Student: The target is a cytochrome c domain-containing protein from Pseudomonadota, or possibly one domain of it.

Its sequence is: MFLTQSFQLRSWGVFLGMWICALSQGHAADVKAGQVKAGMCATCHGANGLSTMPNAPHLAGQPAIYIEEQLKQYRSGKRSNEVMAVMAKPLTDKEIEDLAAWYASIPIEVGQPR

The starting design, a 69-residue minibinder, is: SDDDSGYSPAERAMNKMRNDLAEKLMKLGKKKRDAQILQIAEGLLQQVPAKNKRAQYLMRELKKLQAEQ

Computed backbone of the complex, before any changes:
């Protein structure tokens, strides 16, 4: 009874840290779910993130952090574009993370300018 | 005849979102008198199966808006 109390206090700190890390792992991006959701975006940004519209940028290979931040800014109104505001409004944080991971995963090649 | 039975829950949810977004873009395109926004809405509706009754309705309304441009 006397020895267990001091060990319990130290063990609790380690277990609490392990639980926090385990909860964080449930937030991982899902590239396949992002690809499915990207069907919503393909009309303007292309099925592979190569836009066919002058006013819609290519998304293929853009950094995931950038795409995530831009979608959040369109959703909140911090970045202005009336079409993208409509498109981003229903997106959850998880869907934004998945979309960003999908587009960032698309390989691109850079040619020399002529 | 078997419109809903032929699609997974995920496919049905995606088609509903396509219809919802197309309708919102149609309202925006009408407000702005912007044919390009209406064309974006049309692209979304074209991704919905042709047998979807809401998509058929929205496409008819979209064509009316495009004719008013």
């Amino acid at each position: 009874m006397f020895l267990t109390q001091s060990f319990q206090l130290r063990s609790w700190g380690v277990f609490l840290g392990m639980w926090i890390c385990a909860l964080s792992q449930g937030h991982a991006a899902d590239v396949k779910a992002g690809q499915v959701k990207a069907g919503m975006c393909a009309t303007c940004h292309g099925a592979n993130g190569l836009s066919t519209m002058p006013n819609a940028p290519h998304l293929a290979g853009q950094p995931a952090i950038y795409i995530e931040e831009q979608l959040k800014q369109y959703r909140s109104g911090k970045r202005s574009n009336e079409v993208m505001a409509v498109m981003a409004k229903p997106l959850t944080d998880k869907e934004i993370e998945d979309l960003a991971a999908w587009y960032a995963s698309i390989p691109i090649e850079v040619g020399q300018p002529r | 005849s078997d419109d809903d039975s032929g699609y997974s829950p995920a496919e049905r949810a995606m088609n509903k979102m396509r219809n919802d977004l197309a309708e919102k873009l149609m309202k925006l395109g009408k407000k702005k008198r912007d044919a390009q926004i209406l064309q974006i809405a049309e692209g979304l509706l074209q991704q919905v199966p042709a047998k979807n009754k809401r998509a058929q309705y929205l496409m008819r309304e979209l064509k009316k808006l495009q004719a008013e441009q």

Where is the site on the target?

Tutor: It spans the target's Val36, Lys37, Gly39, Met40, Thr43, Cys44, Glu82, Val83, Val86 and Met87, all in helices, plus Met53, Asn55 and Pro90 in loops. The binder meets it with its first two helices. Every structure and binding effect here is computed, so each is a presumably reasonable guess rather than a measurement.

Student: With that design as the baseline, what happens if the binder has tyrosine in place of Leu21, serine in place of Lys32 and lysine in place of Leu44?

Tutor: That mutant is predicted to weaken binding greatly, and it docks differently. Leu21 lies against the target's Met40, Val86, Met87 and Pro90, whereas the tyrosine ends up by Met53 and Asn55. Ser32 loses the salt bridge to the target's Glu82, and Lys44 forms one instead, giving up leucine's contact with Met87. Losing nonpolar anchors may let the binder shift, but no single substitution can be blamed.

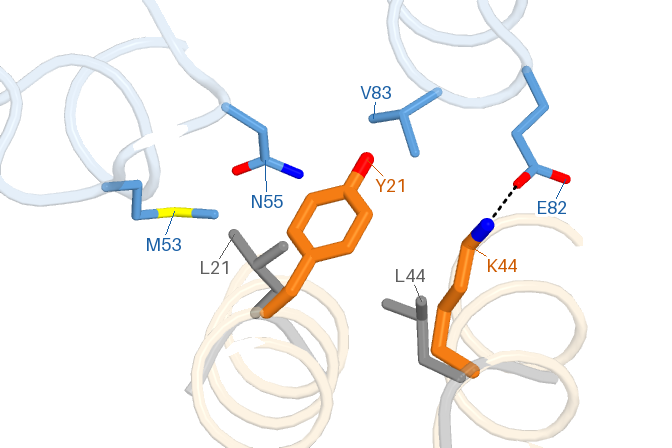
Tyrosine in place of Leu21 and lysine in place of Leu44 near the target's Met53, Asn55, Glu82 and Val83, with the old binder laid onto the new pose, old side chains gray, new ones orange and target residues blue. Here and below, any dashes link polar atoms that lie close in one sampled model; the text counts only contacts that most of the models share.

Student: What about tryptophan in place of Met14?

Tutor: It is predicted to weaken binding. Met14, on the first helix, touches the target's Val36, Lys37 and Met40, but tryptophan reaches only Val36. The binder's Ile40 also loses the target's Met53. A rigid ring probably follows this surface less well than flexible methionine.

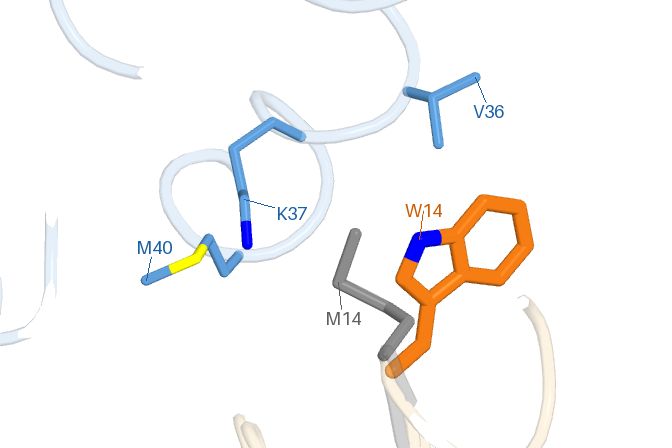
Tryptophan in place of Met14, with the target's Val36, Lys37 and Met40.

Student: And glutamine in place of Met17?

Tutor: This is predicted to strengthen binding, and the mutant becomes the baseline. Methionine only rests against the target's Met40. Glutamine keeps that contact and adds a hydrogen bond to the target's Lys37, so it seems to suit a spot with both nonpolar and charged neighbours. On the second helix, the binder's Gln36 also gains a hydrogen bond to the target's Asn55.

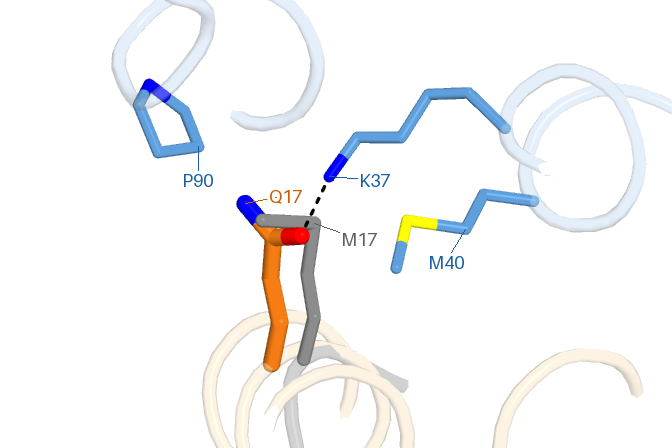
Glutamine in place of Met17, with the target's Lys37, Met40 and Pro90.

Student: How does arginine in place of Lys32 fare?

Tutor: Predicted binding is essentially unchanged, so lysine stays. Arginine keeps the salt bridge to the target's Glu82, though not lysine's packing against it. Either positive side chain appears to serve.

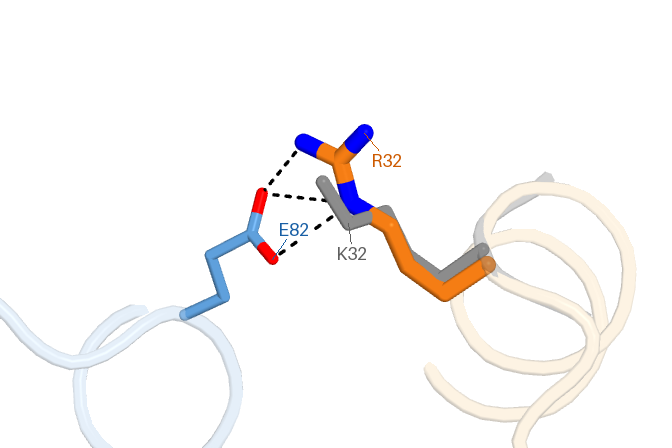
Arginine in place of Lys32, with the target's Glu82.

Student: Suppose the binder has tyrosine in place of Met14, with arginine in place of both Glu23 and Lys32?

Tutor: Together they are predicted to weaken binding. Tyr14 touches the target's Val36 and Lys37 but misses Met40, and the binder's Gln36 loses its hydrogen bond to Asn55. Arg32 keeps the salt bridge, and position 23 has no lasting target contact with either side chain. Since Arg32 alone makes little difference, tyrosine is a suspect, though this mutant doesn't isolate it.

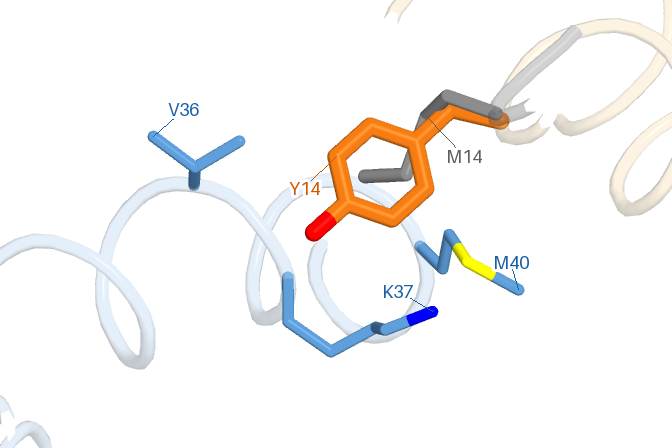
Tyrosine in place of Met14, with the target's Val36, Lys37 and Met40.

Student: What of histidine in place of Arg18, threonine in place of Leu21 and lysine in place of Leu28?

Tutor: The combination is predicted to weaken binding sharply. His18 still touches the target's Met40, as arginine does. The smaller Thr21 holds on to Met87 and picks up Met40, but loses Val86 and Pro90. Lys28 stays against the target's Glu82 while trading Val83 for Val86, and the binder's Met14 slips off Lys37. Making two leucines polar plausibly spoils the first helix's hydrophobic face.

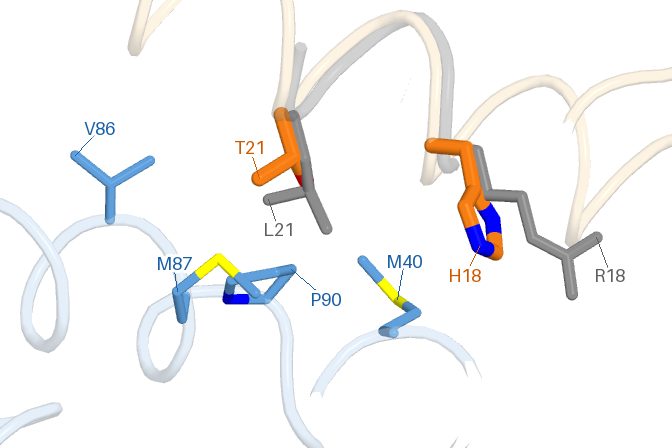
Threonine in place of Leu21 and histidine in place of Arg18, with the target's Met40, Val86, Met87 and Pro90.

Student: And tyrosine in place of Met14 by itself?

Tutor: On its own, it is predicted to weaken binding. Methionine's contacts with the target's Val36, Lys37 and Met40 all go, and the ring finds no stable replacement. As with tryptophan, an aromatic side chain seems to fit poorly in these surroundings.

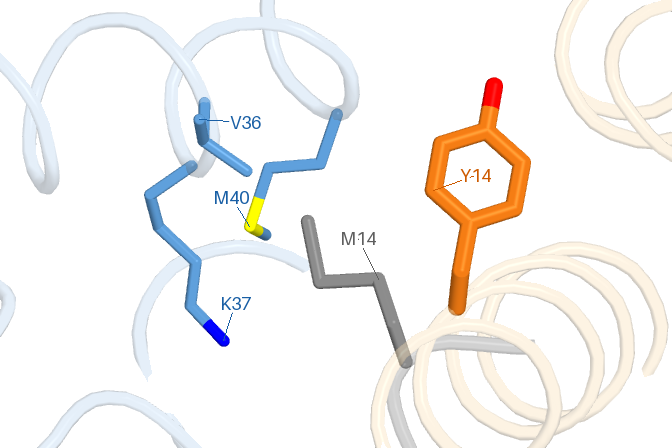
Tyrosine in place of Met14 as a single substitution, with the target's Val36, Lys37 and Met40.

Student: What does leucine in place of Ile40 do?

Tutor: The substitution is predicted to weaken binding. Ile40, on the binder's second helix, sits against the target's Cys44 and Val83. Leucine keeps both and adds Thr43, so the contacts don't explain the result. Where the side chain branches may matter.

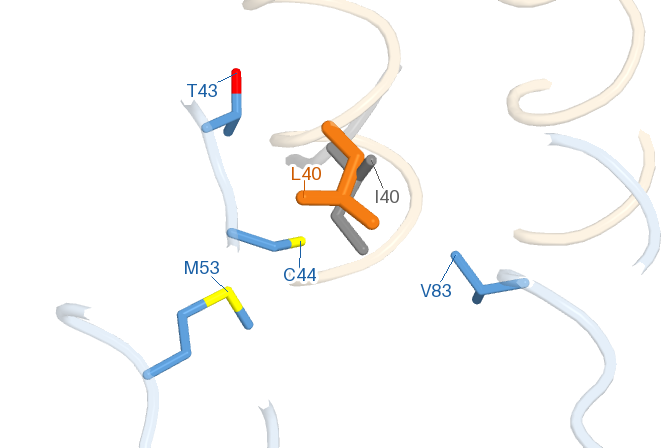
Leucine in place of Ile40, with the target's Thr43, Cys44, Met53 and Val83.

Student: How about glutamate in place of Leu28?

Tutor: It is predicted to weaken binding severely, and no reliable bound arrangement emerges. Leu28 lies against the target's Glu82 and Val83. Glutamate would bring a negative charge beside another and remove a hydrophobic partner for the valine, either of which could be costly.

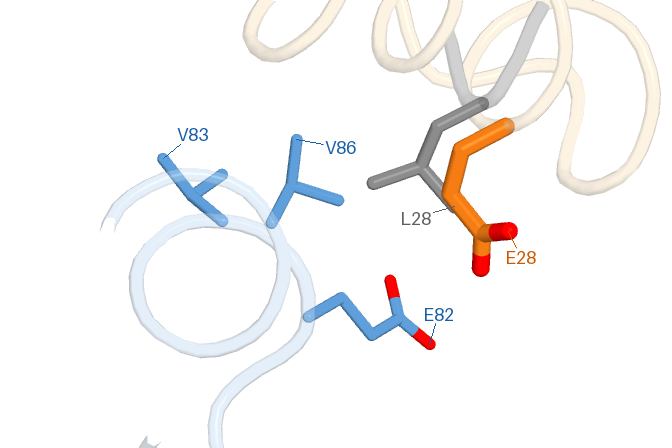
Glutamate in place of Leu28, with the target's Glu82, Val83 and Val86.

Student: What happens with lysine in place of Gln17, leucine in place of Gln36 and valine in place of Ile40?

Tutor: This mutant is predicted to weaken binding greatly, and its placement is too uncertain to read contacts from. Lys17 would face the target's Lys37 with a like charge where glutamine makes a hydrogen bond. Leu36 cannot reproduce the side-chain hydrogen bond to the target's Asn55, and Val40 offers less bulk to Cys44 and Val83. Any of these might contribute.

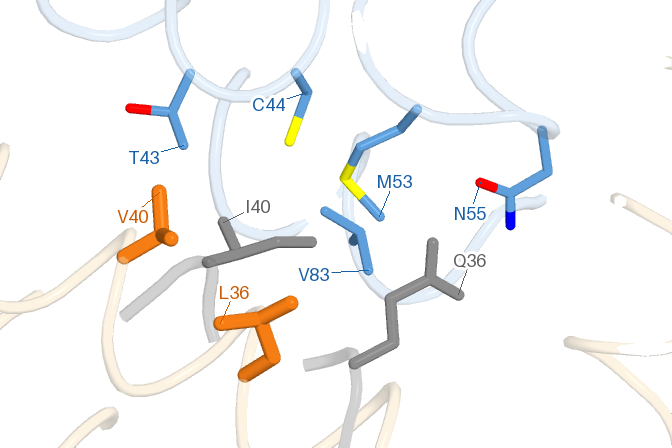
Valine in place of Ile40 and leucine in place of Gln36, with the target's Thr43, Cys44, Met53, Asn55 and Val83.

Student: And just arginine in place of Glu23?

Tutor: It is predicted to leave binding about the same, and the baseline keeps glutamate. Neither side chain stays in touch with the target, which is probably why reversing the charge matters so little.

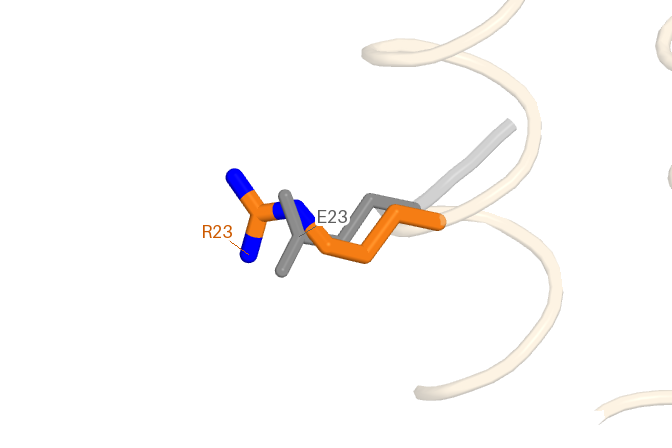
Arginine in place of Glu23, with no target residue near enough to draw.

Student: What about lysine in place of Leu28, alone?

Tutor: That is predicted to weaken binding. Lysine forms a salt bridge with the target's Glu82 and touches Val86, but loses Val83, while the binder's Lys32 stops packing against Glu82. The new charge pair apparently doesn't repay the loss of leucine's fit.

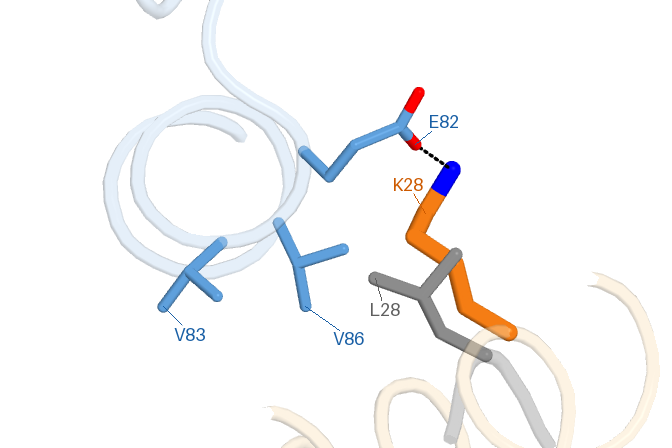
Lysine in place of Leu28, with the target's Glu82, Val83 and Val86.

Student: And alanine in place of Leu28?

Tutor: Alanine is predicted to weaken binding by a wide margin. It touches the target's Glu82 but no longer reaches Val83, and a new contact between the binder's Ile37 and Glu82 doesn't compensate. Taken with glutamate and lysine, this suggests the position needs both size and hydrophobicity.

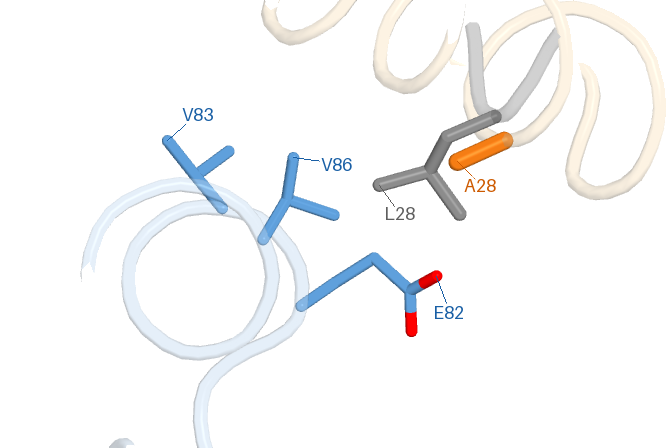
Alanine in place of Leu28, with the target's Glu82, Val83 and Val86.

Student: How does the binder do with valine in place of Leu21, aspartate in place of Leu25 and isoleucine in place of Gln36?

Tutor: These are predicted to weaken binding drastically, leaving no trustworthy model of the complex. Valine has less reach toward the target's Val86, Met87 and Pro90. Aspartate would put a charge where Leu25 covers Val83 and Val86, and isoleucine lacks the amide that bonds to Asn55. Burying that charge looks costly, but the effects can't be separated.

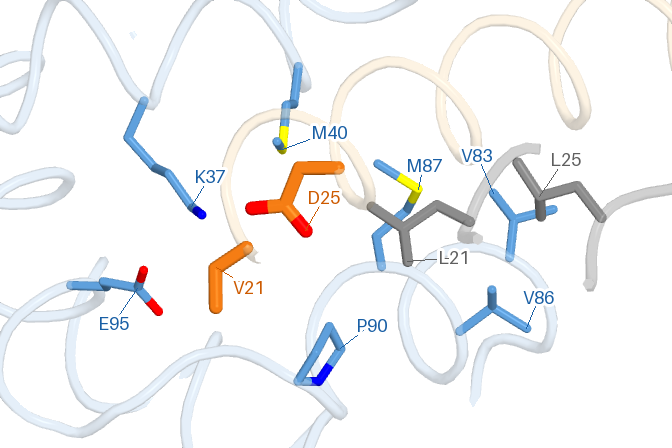
Valine in place of Leu21 and aspartate in place of Leu25, laid onto the baseline's pose near the target's Met40, Val83, Val86, Met87 and Pro90.

Student: What about glutamine in place of Glu11, tyrosine in place of Met14 and leucine in place of Arg18?

Tutor: The trio is predicted to strengthen binding and becomes the baseline. Tyr14 now hydrogen-bonds to the backbone of the target's Val36 and lies against Val36 and Met40, though without methionine's contact with Lys37. Leu18 takes over arginine's contact with Met40, a good chemical match. Position 11 has no persistent target contact either way, and the binder's Ile40 loses Val83. Since tyrosine alone is unfavorable, its new neighbours may help it settle, but none of the three can take sole credit.

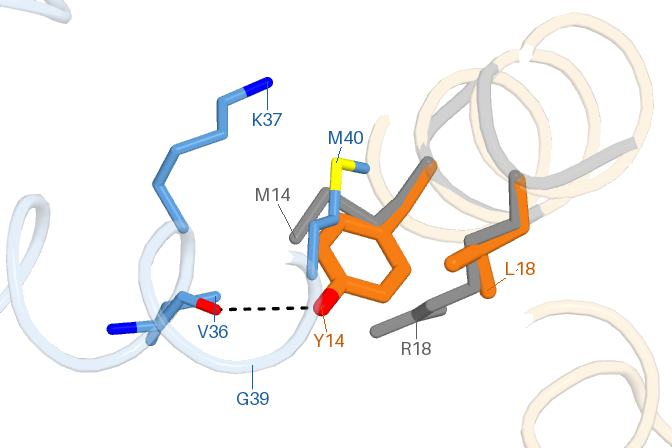
Tyrosine in place of Met14 and leucine in place of Arg18, with the target's Val36, Lys37, Gly39 and Met40.

Student: And glutamate in place of Gln17, aspartate in place of Leu44 and glutamate in place of Gln47?

Tutor: They are predicted to weaken binding greatly, with no dependable docking. Glu17 could in principle pair with the target's Lys37, but Asp44 would put a charge where leucine covers Met40 and Met87. Gln47 hydrogen-bonds to the backbone of the target's Gly39, and if it acts as the donor, glutamate cannot stand in. Which substitution matters most is unresolved.

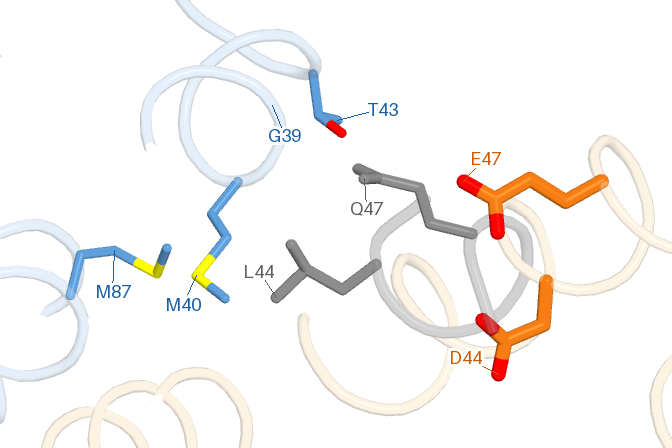
Aspartate in place of Leu44 and glutamate in place of Gln47, laid onto the baseline's pose near the target's Gly39, Met40, Thr43 and Met87.

Student: Which design is best overall?

Tutor: The one carrying Gln11, Tyr14, Gln17 and Leu18. It is predicted to bind far more strongly than the start, and its interface is modelled with confidence.

Its sequence is: SDDDSGYSPAQRAYNKQLNDLAEKLMKLGKKKRDAQILQIAEGLLQQVPAKNKRAQYLMRELKKLQAEQ

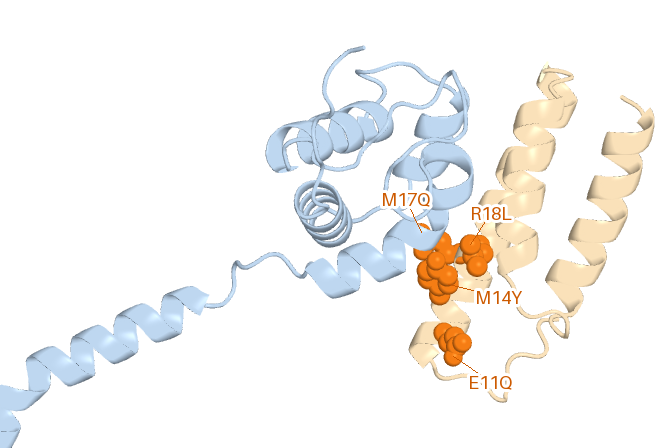
The whole final complex, with the target pale blue, the binder pale orange and the side chains that differ from the start as orange spheres.

Student: So what does this target want from a binder?

Tutor: The predictions favor a hydrophobic face with polar partners around it. The binder's Leu21, Leu25 and Leu28 cover the target's Val83, Val86, Met87 and Pro90. The evidence is firmest for Leu28, since the other two change only in combinations. On the second helix, Ile37 meets the target's Val83, Leu44 covers Met40 and Met87, and isoleucine is preferred to leucine at position 40, beside Cys44.

Around that face, the predictions favor glutamine at binder position 17 for the target's Lys37, and lysine or arginine at 32 for Glu82. Gln47 adds a backbone hydrogen bond, and Tyr14 is favored only in company with Gln11 and Leu18. They argue against shrinking or charging the central leucines, even to gain a salt bridge, and against putting tryptophan or tyrosine at position 14 with no other change.